Side-chain changes in an antibody against a HicB-like antitoxin

The starting design is an antibody Fv modelled against a HicB-like antitoxin domain-containing protein from Eubacteriales.

Starting design: VH: QVQLQQSGAELVRPGTSVKISCKASGYLFQYFIYGWVKQRPGHGLEWIGDIYPYNGDTNYNEKFKGKATLTADTSSSTAYMQLSSLTSEDSAVYFCATVSNAKEYWGQGTTLTVSS VL: DIQMTQSSSSFSVSLGDRTTITCKASEDISNKLAWFQQKPGNAPRLLISGASTLRTGVPSRFSGSGSGKDYTLSITSLQTEDVATYYCQQVHTEDSTFGGGTKLEIK

Target: MSLKEYMELPYSMSIIPDTVEGGFTVIFPELPGCMTCGDTIEEAVEMAMDAKKCWLEDAIEMGKKIPLP

Here is the predicted structure of the unmutated complex.
Amino acid sequence: MSLKEYMELPYSMSIIPDTVEGGFTVIFPELPGCMTCGDTIEEAVEMAMDAKKCWLEDAIEMGKKIPLP
Amino acid sequence: QVQLQQSGAELVRPGTSVKISCKASGYLFQYFIYGWVKQRPGHGLEWIGDIYPYNGDTNYNEKFKGKATLTADTSSSTAYMQLSSLTSEDSAVYFCATVSNAKEYWGQGTTLTVSS
Amino acid sequence: DIQMTQSSSSFSVSLGDRTTITCKASEDISNKLAWFQQKPGNAPRLLISGASTLRTGVPSRFSGSGSGKDYTLSITSLQTEDVATYYCQQVHTEDSTFGGGTKLEIK
């Protein structure tokens, strides 16, 4: 399965407000360690999509088993 | 922000077991990967393993399989490492740390002394 | 296991000088390398990830380079607070490993 195909799978995304520091944290819980943050939801989600891509690229390169949604 | 508070120093006898705790502040505990690192003078740093509390998945350095057991308790926001069958080779400072692509946080270290 | 070798265990450097610390992997790690700084009594601090990406809050006098098996941490204009032990870590495999460390001292 290619990177493009994985990017189209419906991985869960959690968007969590940071009530202490402000802004938002975005997490893909099914992709361990895949998280980012931003000042707005739009920014945080944008950065999270880049993090998801990087996470999947690294996993494919290493030949790791990639969890399915 | 995450702060990691480890349990205090331990002085134990050979052949026993010890359980070191790593308590995280914040409500995101289960979404961080918690790694454990051993440090002895003259041996540098050794990665022991990690745990992902969201699903309980663990990864272990082969050298520590059978020595270390990693667990996590989401209700107390605490990761644990149990070390069994202790010998003087296990005397070290042990650190917990988060592993993510966002930022890292480290515990203060726990000194374990196994008396001969 | 991928072995990470830091050939120098320690050396002395003058304030303000440029210094480099090397790390060699036993096989290609595709830039999956981190550099850590550790001062006595403290936990390690991540300086560089991905061989060359400087972490937030780390002074710009630190930089990382290299590829394949050979990697370098550079410190320009050495400061007194840079006295520490430096470790490389490969994260290419799940059994990640650290180098043996290089201790910097001030002449």

Numbering is sequential along each chain; binder residues carry VH or VL, and unprefixed residues are the target's. VH CDR1 and CDR2 cover a nonpolar patch including I16, I27, P29 and P32. VH CDR3 hydrogen-bonds to the backbone of G33 and M35, while VL K32 pairs with the helical residues D58 and E61.

All structures and outcomes here are computed, and none has been confirmed by experiment. Each mutant is compared with the parent, the best design so far, which stays in place unless a mutant improves on it.

Problem. Would VH F32L, Y52E and V99A be a step backward?

Solution. Yes, predicted binding worsens greatly. VH L32 still meets M35 and VH A99 remains peripheral, but VH E52 loses the tyrosine's hydrogen bond to the P29 backbone and most of its proline packing. A carboxylate probably suits this nonpolar surface poorly.

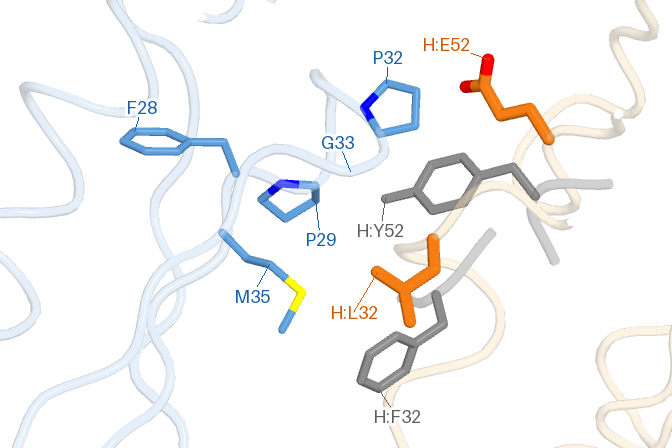
VH Y52E and F32L are shown near P29, P32 and M35, with old side chains gray, new ones orange and target residues blue. Only one of the repeated predictions is pictured each time, with dashes for its possible hydrogen bonds; the text goes by what most predictions agree on, which may be fewer bonds.

Problem. Is the VH Y27D, Y31S mutant expected to keep, gain or lose binding?

Solution. It is likely to lose binding. VH D27 leaves I16, and VH S31 touches I27 but no longer P29. Replacing both rings with small polar groups plausibly uncovers the hydrophobic patch.

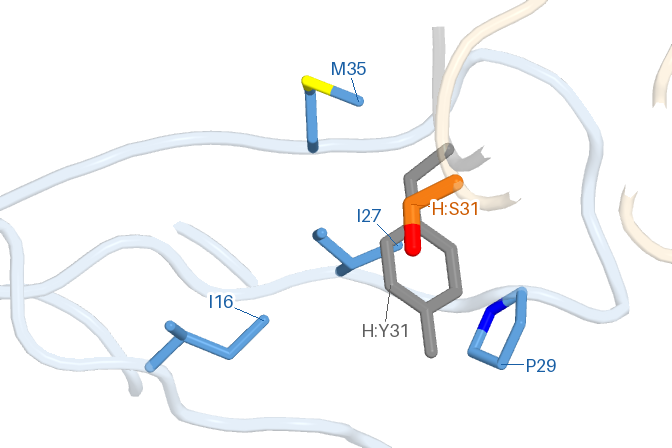
VH Y31S is shown with I16, I27 and P29.

Problem. What is the verdict on VH Y31I with Y52F?

Solution. Very unfavorable: much weaker predicted binding. VH I31 trades P29 for I16, and VH F52, lacking a hydroxyl, keeps only P32. New salt bridges from VH K103 to D18 and E21 apparently cannot compensate for releasing P29.

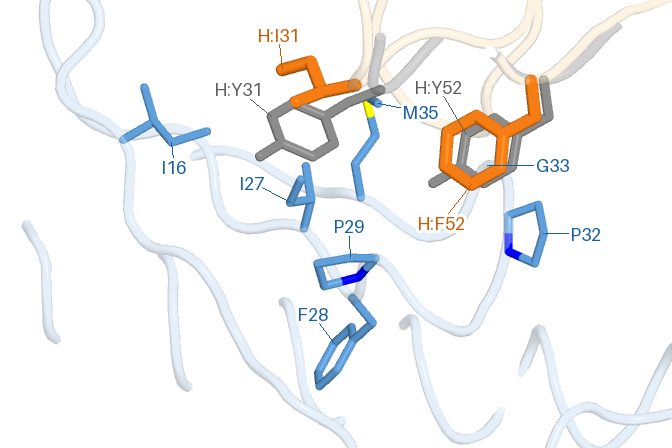
VH Y31I and Y52F are shown with I16, I27, P29 and P32.

Problem. Would VH F32Q with VL H92Y be preferred over the parent?

Solution. No, the parent is predicted to bind better. VH Q32 still meets M35, though an amide may suit methionine less than a ring does. VL Y92 finds no stable contact, and the binder shifts, drawing VH CDR1 off I16.

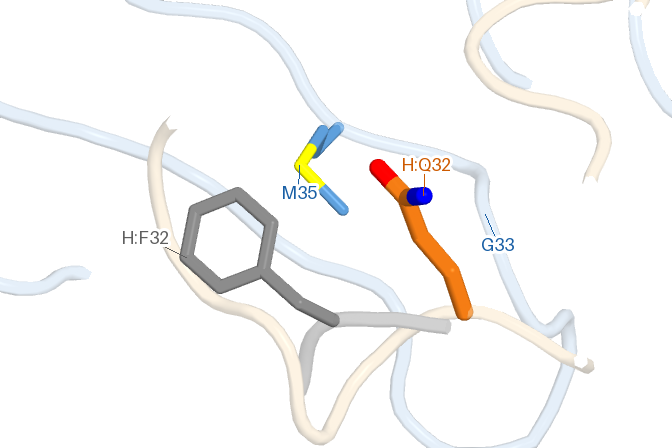
VH F32Q is shown with G33 and M35.

Problem. Judge VH Y52W with VL T93I: does predicted binding drop?

Solution. Yes, it drops. VH W52 spreads across P29 to P32 but loses the hydrogen bond, while VL I93 still only grazes M62. Broader contact alone does not appear to help.

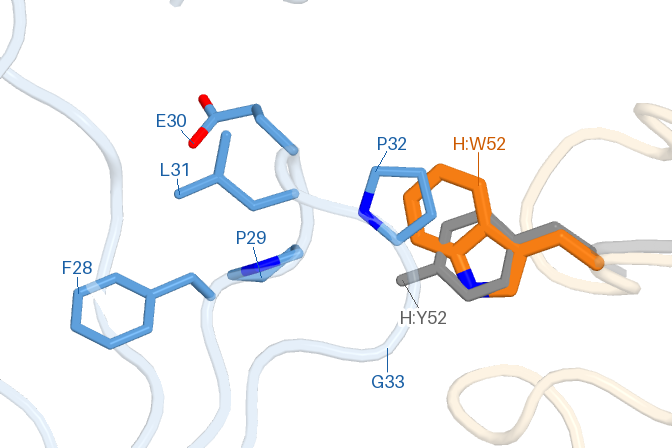
VH Y52W is shown with P29, E30, L31 and P32.

Problem. Would VH Y54N with VL K32D and H92F set the binder back?

Solution. Yes, modelled binding worsens. VL D32 replaces the salt bridges to D58 and E61 with a negative charge beside D58, a likely repulsion. VH N54 largely releases P29, although VL F92 gains contact with M62.

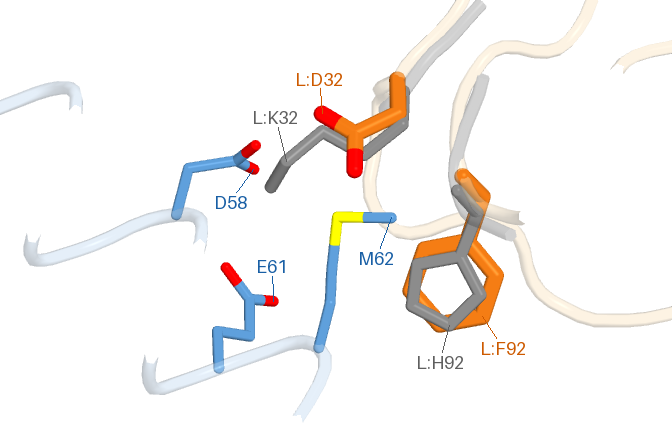
VL K32D and H92F are shown with D58, E61 and M62.

Problem. Should VH F32M, Y52F and Y54G keep, gain or lose binding?

Solution. A loss is expected. VH M32 stays against M35, but neither VH F52 nor VH G54 holds P29. Uncovering that proline may again be the cost.

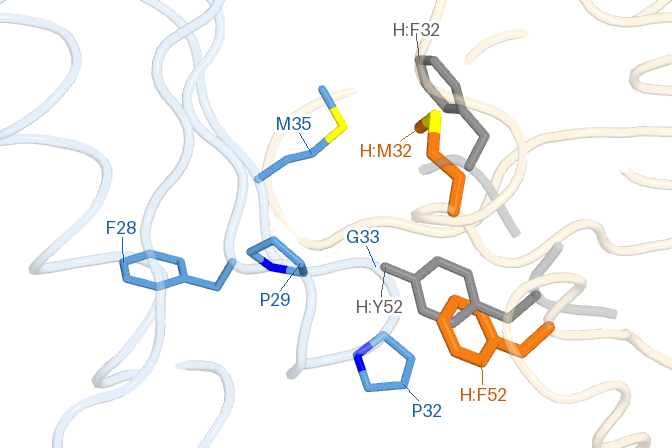
VH Y52F and F32M are shown with P29, P32 and M35.

Problem. What is the binding verdict on VL R55K with H92Y?

Solution. Favorable: stronger predicted binding, and this mutant becomes the parent. VL Y92 rests against M62, which the histidine only brushed, and VL K32 joins it; VL K55 has no stable contact. Covering M62 may help, since the same tyrosine missed it in the earlier, weaker mutant.

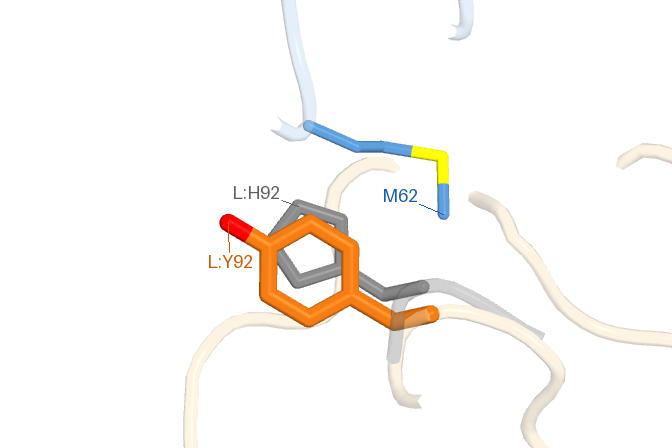
VL H92Y is shown beside M62.

Problem. Would VH S100M and A102L with VL V91T be preferred over the parent?

Solution. Yes, this mutant is predicted to bind better, and all three changes carry forward. In a shifted pose, VH M100 lies against M35, VH L102 reaches C54 and D58 on the helix, and VL T91 packs against M62 while hydrogen-bonding to its backbone. VH Y31 gains a backbone bond to G33. Together these seem to outweigh VL K32 losing its D58 salt bridge and VL Y92 leaving M62.

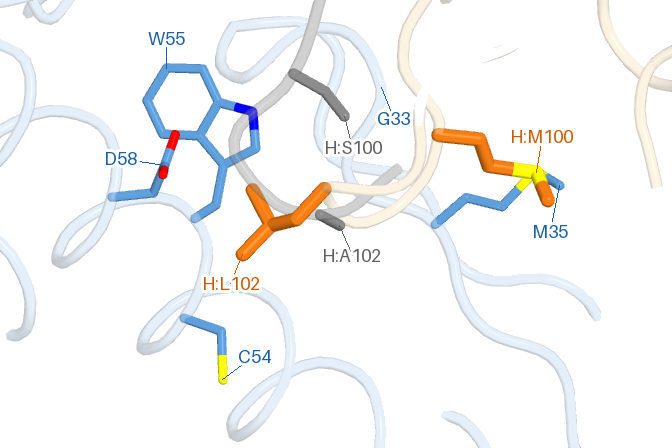
VH A102L and S100M are shown with M35, C54 and D58, the old binder laid onto the new pose.

Problem. Judge VL L33F with Y92H: does predicted binding fall?

Solution. No, it climbs, making this the parent. The contacts do not explain why: VL F33 only skims M62, as the leucine did, VL position 92 stays clear of the target, and some contacts with E61 disappear.

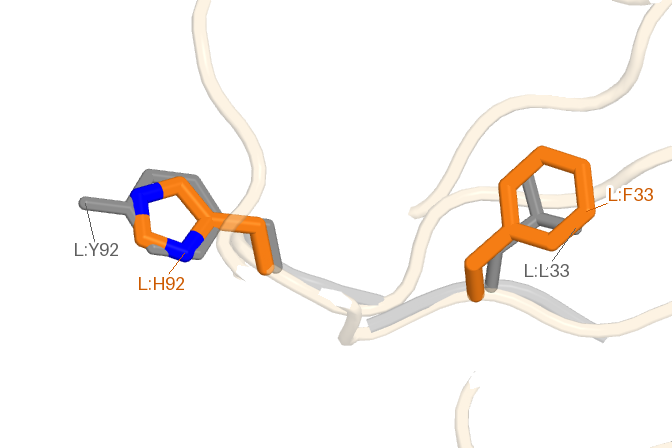
VL L33F and Y92H are shown, with no target residue close enough to draw.

Problem. Would VH N101K with VL G50W be a step backward?

Solution. Yes, predicted binding worsens sharply. VH K101 loses the asparagine's bonds to G33 and M35, VL W50 finds no partner, and the binder shifts. Either larger side chain might disrupt the close fit.

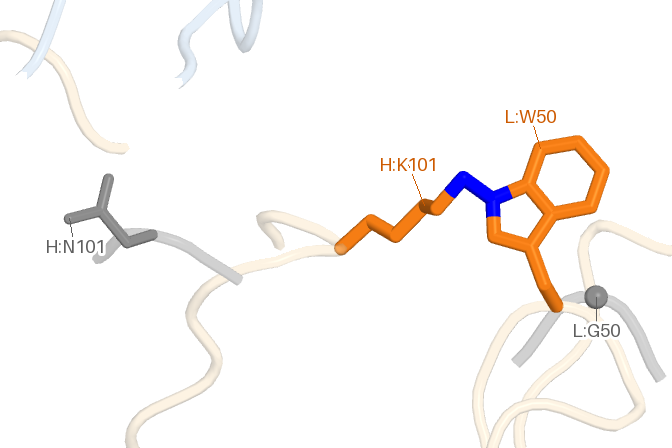
VH N101K and VL G50W are shown with the old binder laid onto the new pose and no target residue close enough to draw.

Problem. Is VH I33L with Y52V expected to keep, gain or lose binding?

Solution. It is likely to keep it, so the parent stays. VH V52 touches P32 but gives up P29 and the hydrogen bond, while VH L33 loosens from P32. The contacts leave this tolerance unexplained, but that bond is evidently dispensable here.

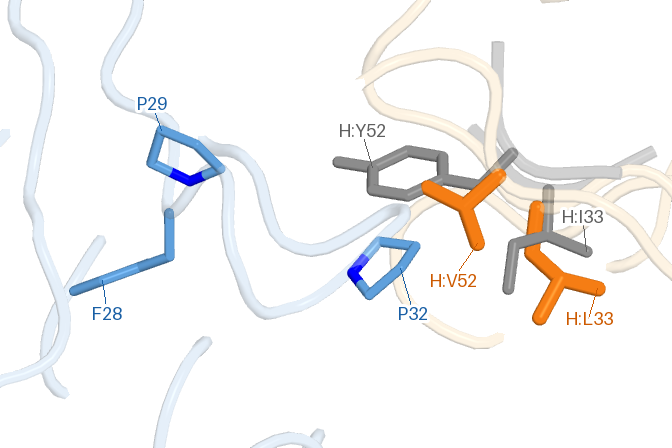
VH Y52V and I33L are shown with P29 and P32.

Problem. What is the verdict on VH I33Y, Y54R and L102A?

Solution. Unfavorable: weaker predicted binding. VH Y33 and VH R54 keep their proline contacts, but the short VH A102 touches D58 without reaching C54. Lost hydrophobic packing against the helix is a plausible cause.

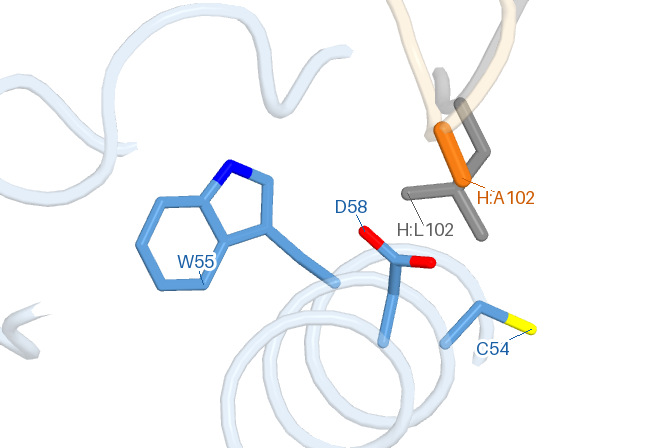
VH L102A is shown with C54, W55 and D58.

Problem. Would VH Y52D with VL S49G be preferred over the parent?

Solution. No, the parent is expected to bind far better. The mutant cannot be placed reliably, so its contacts are unknown. It puts an acid where tyrosine covered the prolines and removes the serine hydroxyl that bonded to E61; either could matter.

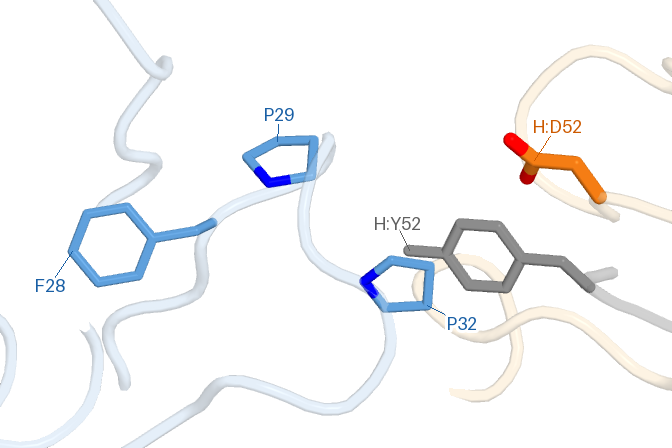
VH Y52D is shown with F28, P29 and P32.

Problem. Judge VH Y31F with VL T91V: does predicted binding drop?

Solution. Yes, it drops. VH F31 preserves the tyrosine's contacts, whereas VL V91 still touches M62 but cannot hydrogen-bond to its backbone. VL S49 also loses its bond to E61. The threonine hydroxyl is thus the likelier loss.

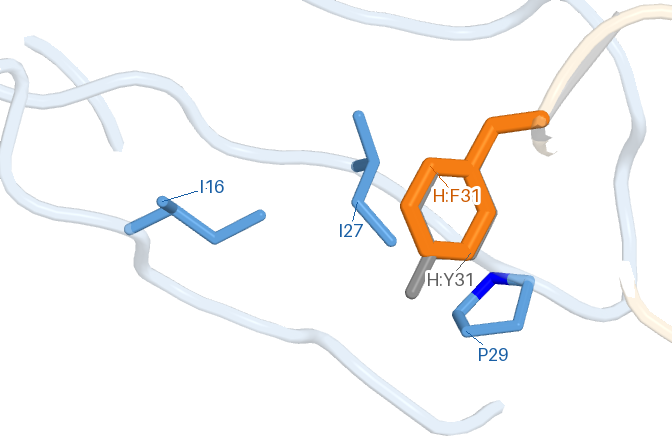
VH Y31F is shown with I16, I27 and P29.

Problem. Would VH Y52S with VL F33M set the binder back?

Solution. Yes, modelled binding worsens greatly. VH S52 leaves P29 and scarcely reaches P32, while VL M33 stays marginal. Given valine's result, the position may need some nonpolar bulk against P32.

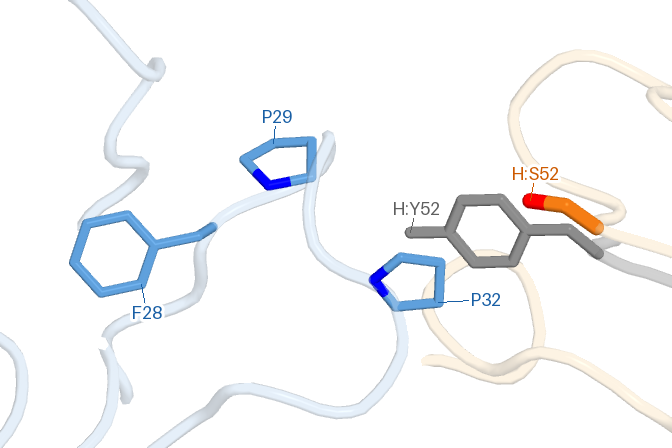
VH Y52S is shown with P29 and P32.

Problem. Should VH Y27S and N101D with VL T91R keep, gain or lose binding?

Solution. A large loss is expected. None of the new residues holds the target, the bonds to G33, M35 and M62 vanish, and the pose shifts. Charged groups probably fit poorly at these backbone anchors, even with VL K32 regaining D58.

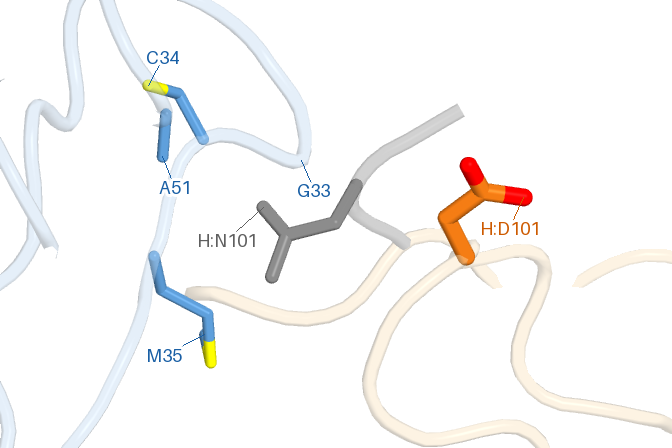
VH N101D is shown with G33, C34 and M35.

Problem. What is the verdict on VH Y31K with VL G50R?

Solution. Very unfavorable: much weaker predicted binding. VH K31 keeps I27 and G33, but both it and VH Y52 lose P29. VL R50 presses on E61 and M62 without forming a salt bridge, perhaps crowding VL S49 and VL T53, whose bonds to E61 disappear.

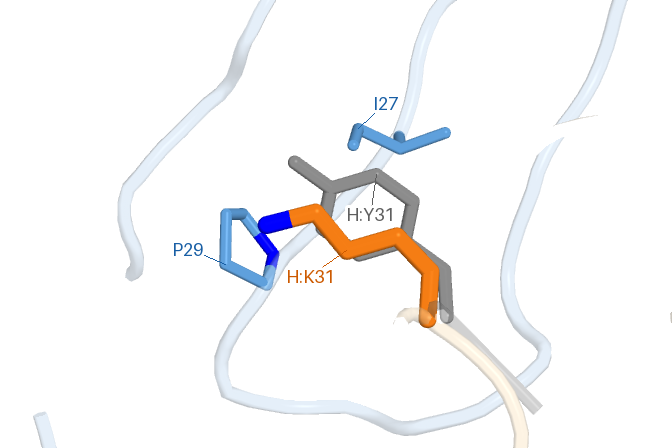
VH Y31K is shown with I27 and P29.

The best design carries VH S100M and A102L with VL L33F, R55K and V91T, while VL position 92 is histidine again. It is predicted to bind far better than the start, with a confidently modelled interface.

Final design: VH: QVQLQQSGAELVRPGTSVKISCKASGYLFQYFIYGWVKQRPGHGLEWIGDIYPYNGDTNYNEKFKGKATLTADTSSSTAYMQLSSLTSEDSAVYFCATVMNLKEYWGQGTTLTVSS VL: DIQMTQSSSSFSVSLGDRTTITCKASEDISNKFAWFQQKPGNAPRLLISGASTLKTGVPSRFSGSGSGKDYTLSITSLQTEDVATYYCQQTHTEDSTFGGGTKLEIK

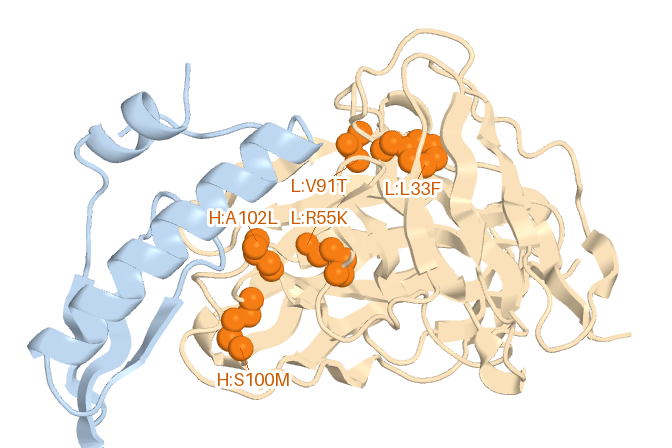
The final complex is shown with the target pale blue, the binder pale orange and side chains differing from the start as orange spheres.

Although no change was tested alone, the predictions favor nonpolar cover over I27, P29, P32 and M35: tyrosines at VH 31, 52 and 54 and phenylalanine at VH 32, with valine tolerated at VH 52 alongside VH I33L. In VH CDR3 they favor methionine at 100 against M35, asparagine at 101 for the G33 and M35 backbone, and leucine at 102 reaching C54.

Along the helix, they favor hydroxyls: VL T91 for the M62 backbone, and VL S49 and VL T53 for E61. Lysines suit this acidic region, with VL K55 pairing with D58 and VL K32 lying against M62 and G63. They disfavor acids or serine at VH 52, charges at VH 101, an acid at VL 32, and bulky replacements for VL G50.